The target was a response regulator receiver domain-containing protein from Mesonia. Its binding site mixed hydrophobic side chains with lysines, across helices and neighbouring loops.

Target sequence: MKICIIDDDKIYQLLMRKLISKIDANITVKVFCNGEDAFNFYKENTCTSEIILLDINMPKMNGWKFLDNIEEKKFKNSKIYLTTSSIAYSDKEKAKKYSIIEDYLVKPLTKEKIRELIKPYII

Starting nanobody: QLQLVESGGGLVQAGGSLRLSCTASGSSDLMGWFRQGPGKEREFVAVIFVRSGYTYYVDSVKGRFTISRDNAKNTLYLQMNSLKSEDTAVYYCAADDPSSTDLFAYWGKGTRVTVSS

The two are predicted to dock like this:
């Protein structure tokens, strides 16, 4: 299975790669350091990642702008989770307006949370 | 087996500073601090990637806390500045074991920090 991380925090990406590798070394991790690079890639390509962890606060193209501009049909086999460093009520309410968003999660994700997300895809 | 011993906890006034130490019996490539406040679950505070020196913090402590390591002494530090009553907790040192499926397999016994108003 494949997890895509769209997050400008390179240290968080490193922490997440290490955590995912400990849970299952066979999980492929694809990373984008900003929403614009991810958007440009998915204009030309259907998403093959089962899970997308999408940061809200990114330079150039934030998570909301990313969601506003993508073609949802390219992500039909994907679960998209919004991630943030802190919970805001307004962001929780805004997330409900996007049917493509599976859930809203606080960073850093725990080992237990990641196991929950991947459980349907592993034996 | 890696042993971790925390020290430096105590009572401090709000706005004050405190430095926690964690002495390790060996090396690890990832070390961190967690805390457990009264009636709360244990929560992540900060980590350091020992070789690179990269750090990551929970948002509530950014700009106030600094994680660091003295490689010669096998000692992990947490410098806590601008302390708030919500920082009151038992603070735990933790370390990665490369052979374990748990990211933090080794834990200290903790050191208590109390922040008074």
């Amino acid at each position: 299975m494949k997890i895509c991380i769209i997050d400008d925090d390179k240290i968080y990406q490193l922490l997440m790669r290490k955590l995912i590798s400990k849970i299952d070394a066979n999980i492929t991790v694809k990373v984008f350091c900003n929403g614009e690079d991810a958007f440009n890639f998915y204009k030309e390509n259907t998403c093959t990642s089962e899970i997308i962890l999408l940061d809200i606060n990114m330079p150039k193209m934030n998570g909301w702008k990313f969601l506003d501009n993508i073609e949802e049909k390219k992500f039909k086999n994907s679960k998209i989770y919004l991630t943030t460093s802190s919970i805001a009520y307004s962001d929780k309410e805004k997330a409900k307006k996007y049917s493509i968003i599976e859930d809203y999660l606080v960073k850093p994700l725990t080992k237990e949370k990641i196991r929950e997300l991947i459980k349907p895809y592993i034996i | 087996q890696l042993q971790l011993v925390e020290s430096g906890g105590g009572l401090v006034q709000a706005g004050g500073s405190l430095r926690l130490s964690c002495t390790a019996s060996g090396s690890s490539d990832l070390m961190g601090w967690f805390r457990q406040g009264p009636g709360k679950e244990r929560e992540f505070v900060a980590v350091i990637f020992v070789r690179s020196g990269y750090t990551y913090y929970v948002d509530s402590v950014k700009g106030r806390f600094t994680i660091s390591r003295d490689n010669a002494k096998n000692t992990l530090y947490l410098q806590m500045n601008s302390l708030k009553s919500e920082d009151t907790a038992v603070y735990y040192c933790a370390a990665d074991d490369p052979s374990s499926t748990d990211l933090f397999a080794y834990w200290g016994k903790g050191t208590r920090v109390t922040v008074s108003s």

We'll number each chain sequentially, without an antibody scheme. The target's helices contributed I11, Y12, L14, L15, K18, L19, K22 and K111, and its loops added D9, S85, S86, K107 and P108. All structures and binding effects here were computed rather than measured, and could be mistaken.

Every substitution was in the nanobody. Each variant was built on and compared with the best design so far, which we'll call the reference.

## Variant 1: L103→W

When introduced into the starting nanobody, L103→W was predicted to impair binding. The leucine had rested against target K18, L19 and K22. The variant could not be placed reliably, so we can only infer that tryptophan was too bulky there.

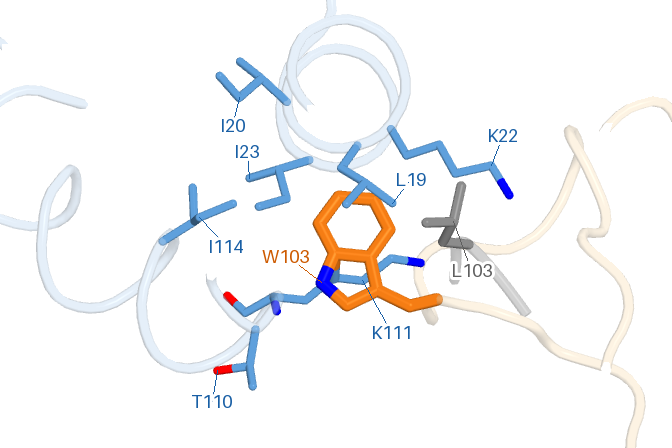
L103→W near target L19, K22 and K111, with the old side chain gray, the new one orange and target residues blue. Dashes in these pictures mark polar contacts in a single prediction; a bond that most other predictions lack is treated as absent in the text.

## Variant 2: Y56→D

Under Y56→D, predicted binding was far worse. The tyrosine had lain against target D9, Y12, L15 and P108, and no dependable complex emerged without it. Aspartate probably sacrificed that broad packing while putting a negative charge near the target's D9.

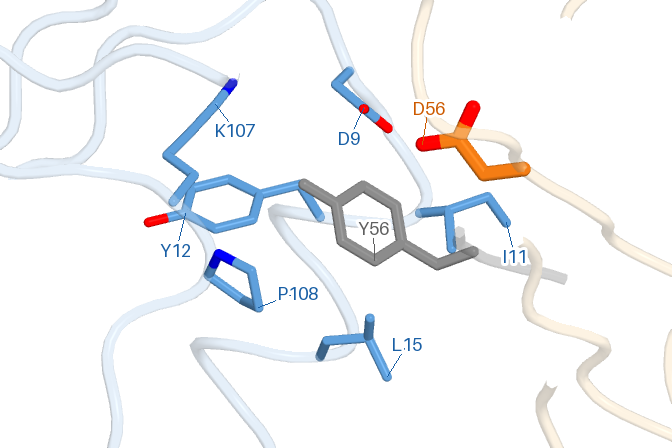
Y56→D with target D9, Y12, L15 and P108.

## Variant 3: T55→L/Y56→I

Variant T55→L/Y56→I behaved in the modelling as a severely compromised binder, its placement uncertain. Binder T55 had only grazed target I11, so losing the aromatic ring at 56 seemed the likelier cause, although the two effects could not be separated.

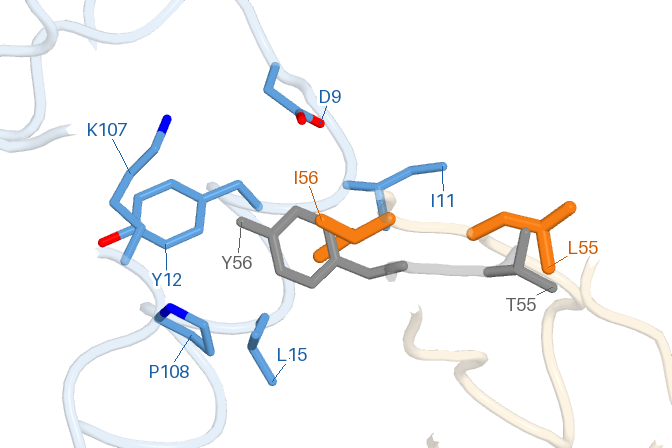
T55→L/Y56→I with target D9, I11, Y12 and P108.

## Variant 4: T101→P

Relative to the reference, T101→P hardly altered the computed association. A backbone hydrogen bond to target K111 gave way to glancing contacts with K22, K111 and R115, suggesting that this bond was dispensable.

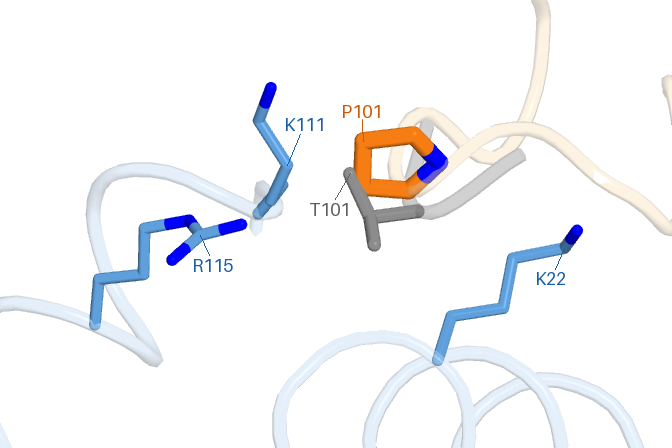
T101→P with target K22, K111 and R115.

## Variant 5: T101→S

Introducing T101→S had little predicted effect on binding. Serine kept the hydrogen bond to target K111, which came from the backbone and apparently had no need of threonine's methyl group.

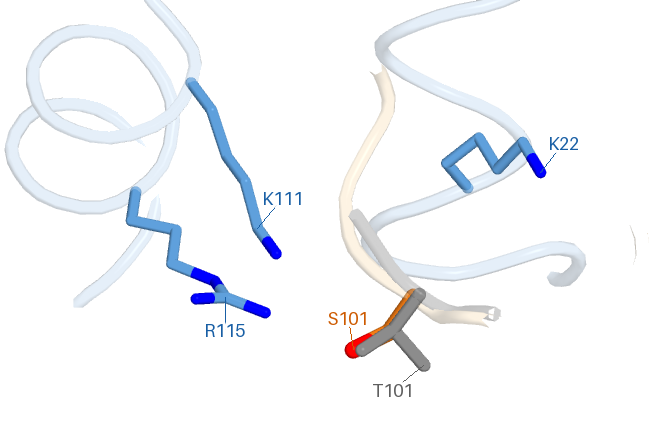
T101→S beside target K22, K111 and R115.

## Variant 6: F49→W/T55→M

With F49→W/T55→M, modelled binding was worse. Binder F49 had covered target L14 and L15, while T55 sat at the margin. The larger ring may have fitted poorly, but with two substitutions and no trustworthy structure, the cause stayed open.

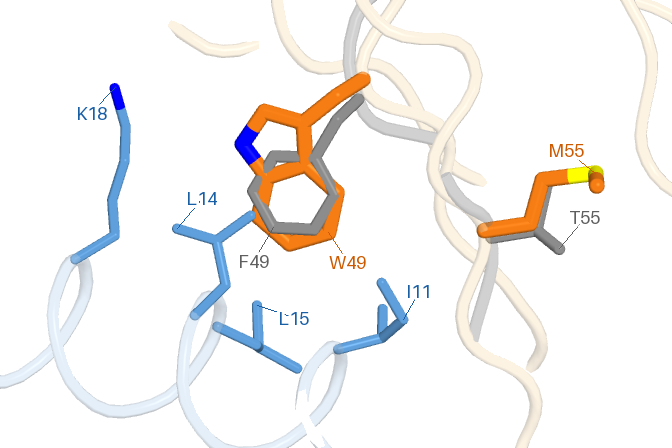
F49→W/T55→M with target I11, L14, L15 and K18.

## Variant 7: T101→E

Variant T101→E was predicted to bind about as well as the reference. It traded the backbone hydrogen bond to target K111 for a salt bridge with target R115. Charge pairs must compete with water, which might explain why this one brought no net gain.

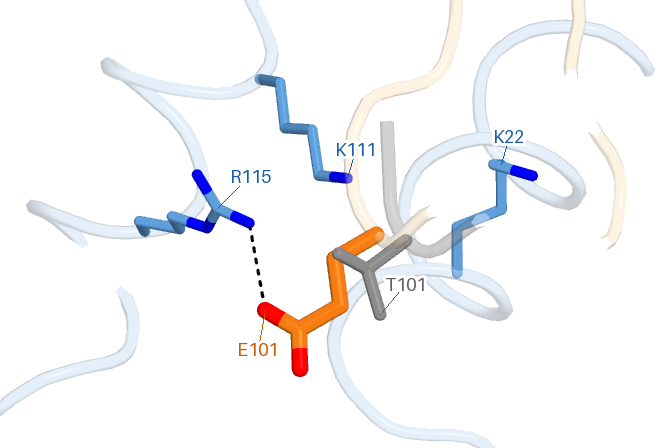
T101→E near target K22, K111 and R115.

## Variant 8: D102→G

Compared with the reference, still the starting nanobody, D102→G weakened the predicted association. Glycine could not supply aspartate's salt bridge to target K111 and may also have loosened the binder's loop. How the variant sat on the target was unresolved.

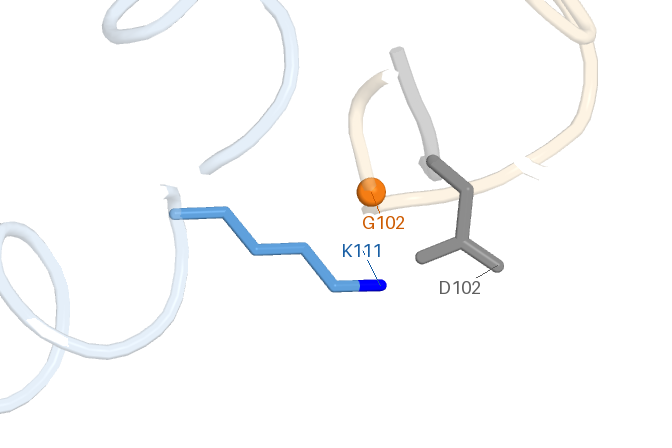
D102→G with target K111.

## Variant 9: Y54→G/Y56→W

Introduced together, Y54→G/Y56→W improved predicted binding, and this variant became the reference. Binder Y54 had leaned on target I11 and L14, whereas glycine merely brushed I11. At 56, tryptophan kept the packing against target Y12 and P108, exchanged L15 for I11, and hydrogen-bonded to D9.

A broad ring with an NH donor plausibly suited this hydrophobic patch with an acid at its edge, though neither substitution was tested alone.

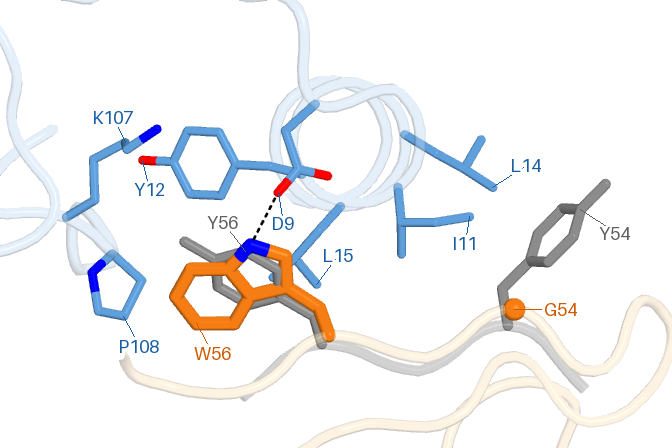
Y54→G/Y56→W with target D9, I11, Y12, L14 and P108.

## Variant 10: D96→W

Under D96→W, computed binding was far worse, and no convincing arrangement of the complex was found. Aspartate had formed salt bridges with target K18 and K22. A bulky, neutral ring presumably deprived both lysines of that charge partner.

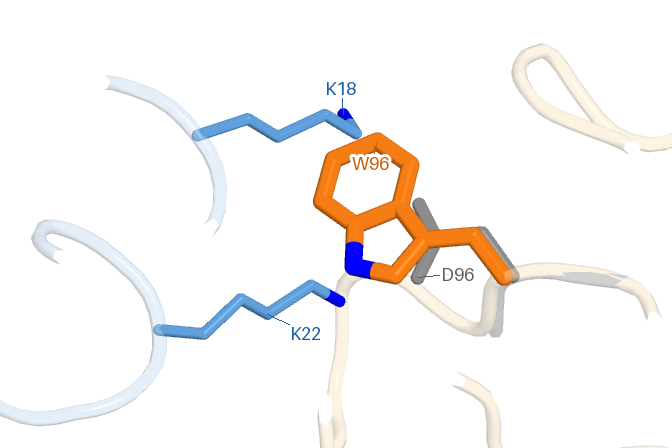
D96→W, laid onto the earlier design's pose, with target K18 and K22.

## Variant 11: F49→W

Variant F49→W behaved as a much poorer binder in the prediction. In the current reference, phenylalanine contacted target I11, L14 and L15. Tryptophan kept L14 and reached K18 but lost I11 and L15, suggesting that the smaller ring fitted this hydrophobic surface better.

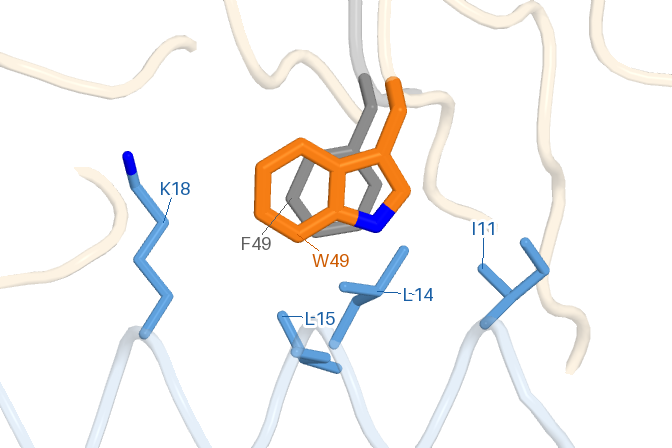
F49→W with target I11, L14, L15 and K18.

## Variant 12: D96→E

Relative to the reference, D96→E strengthened the modelled association and was carried forward. Glutamate preserved both salt bridges, to target K18 and K22, and added packing against K22. Its extra methylene probably let it lie along the lysine while still pairing charges.

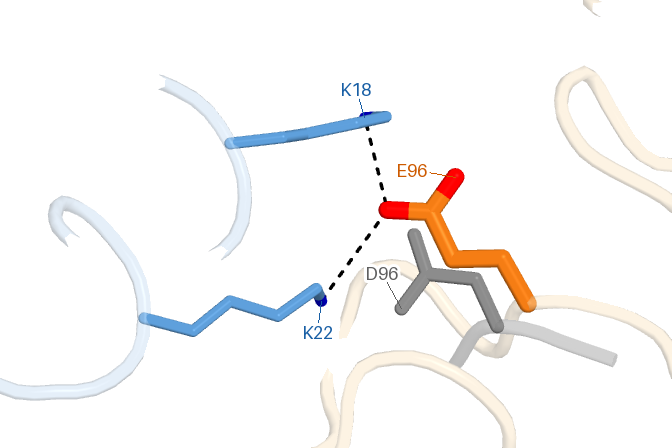
D96→E with target K18 and K22.

## Variant 13: L30→W

In this binder, L30→W was predicted to impair binding severely. Leucine had touched target K18, whereas tryptophan spread over I11, L14 and L15. Elsewhere, binder W56, D59 and P98 gained contacts with target D9, S85 and K22, respectively.

However, binder F49 lost target I11 and L15, and binder L103 lost target K22. The new ring apparently competed with F49 for the same surface, at a cost the added contacts did not repay.

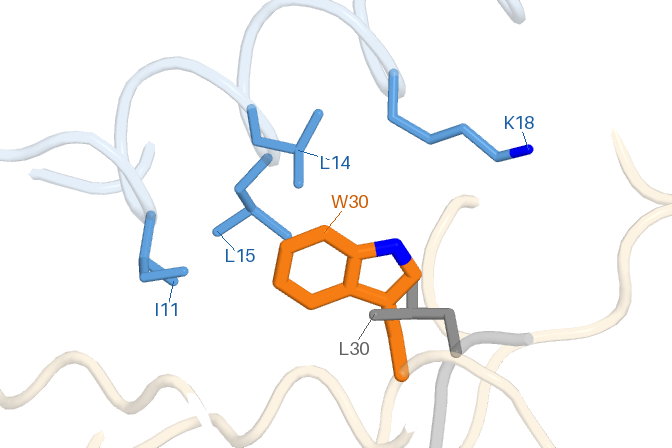
L30→W with target I11, L14, L15 and K18.

## Variant 14: F49→Y/L103→V

With F49→Y/L103→V, expected binding was much worse, and the binding geometry was uncertain. Binder F49 had contacted target I11, L14, L15 and K18, while L103 spanned target L15, K18, L19 and K22. Burying a hydroxyl, shortening the leucine, or both could have been responsible.

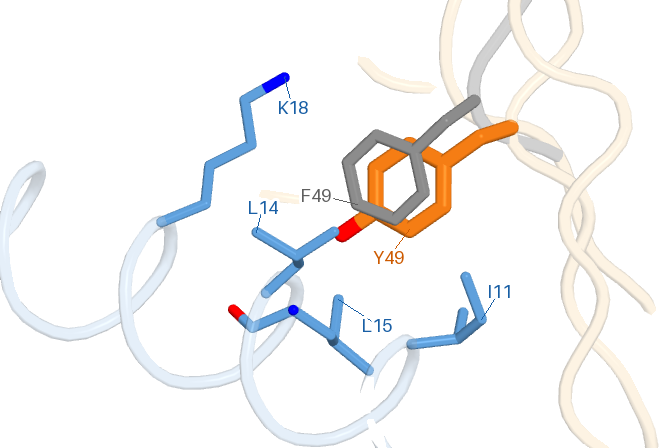
F49→Y with target I11, L14, L15 and K18.

## Variant 15: F104→Y

Variant F104→Y was modelled as an improved binder and became the reference. Phenylalanine had made no consistent contact with the target, and tyrosine only skimmed target L15. So small a change in contacts did not explain the gain.

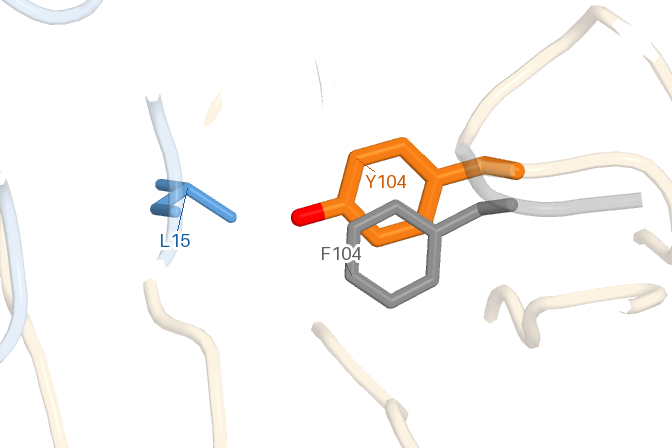
F104→Y with target L15.

## Variant 16: S100→I

Against the reference, S100→I greatly weakened the predicted association. Both residues made a backbone hydrogen bond to target K22, so the contacts offered no explanation. Perhaps a branched, hydrophobic side chain suited the binder's loop poorly.

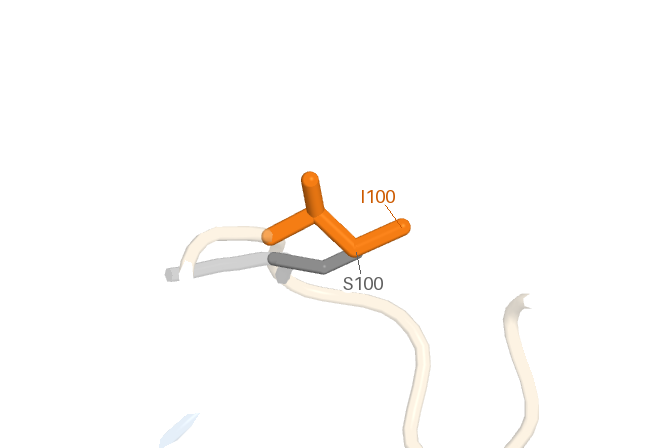
S100→I, with no target residue close enough to be drawn.

## What the predictions favored

The best design overall carried Y54→G/Y56→W/D96→E/F104→Y and was predicted to bind far better than the start, in a confidently modelled complex.

Final sequence: QLQLVESGGGLVQAGGSLRLSCTASGSSDLMGWFRQGPGKEREFVAVIFVRSGGTWYVDSVKGRFTISRDNAKNTLYLQMNSLKSEDTAVYYCAAEDPSSTDLYAYWGKGTRVTVSS

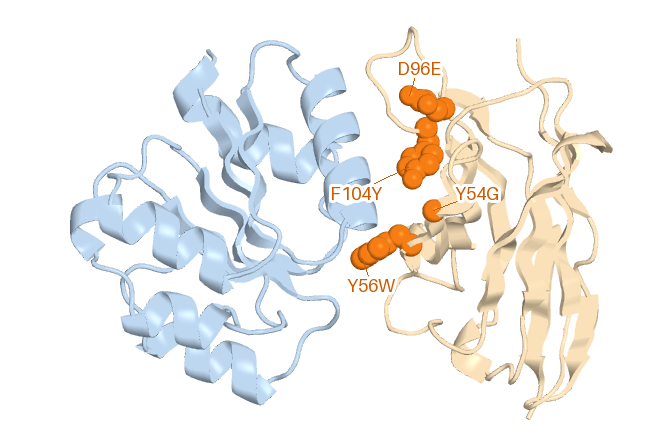
The final complex, with the target pale blue, the binder pale orange and side chains that differ from the start as orange spheres.

So what did this target want? The predictions favored closely fitted hydrophobic side chains against its helical surface from I11 to K22, supplied by binder L30, F49 and L103. Tryptophan was unfavorable at all three positions. At binder 56, however, tryptophan was favored alongside glycine at 54, and it met target D9, Y12, K107 and P108.

They also favored acids facing the target's lysines: glutamate at binder 96 for K18 and K22, and aspartate at 102 for K111. Tyrosine at 104 and serine at 100 were preferred for less obvious reasons, while 101 tolerated every replacement tried. By these predictions, the changes to avoid were removing either acid, giving up the aromatic ring at 56, crowding the hydrophobic contacts and placing isoleucine at 100.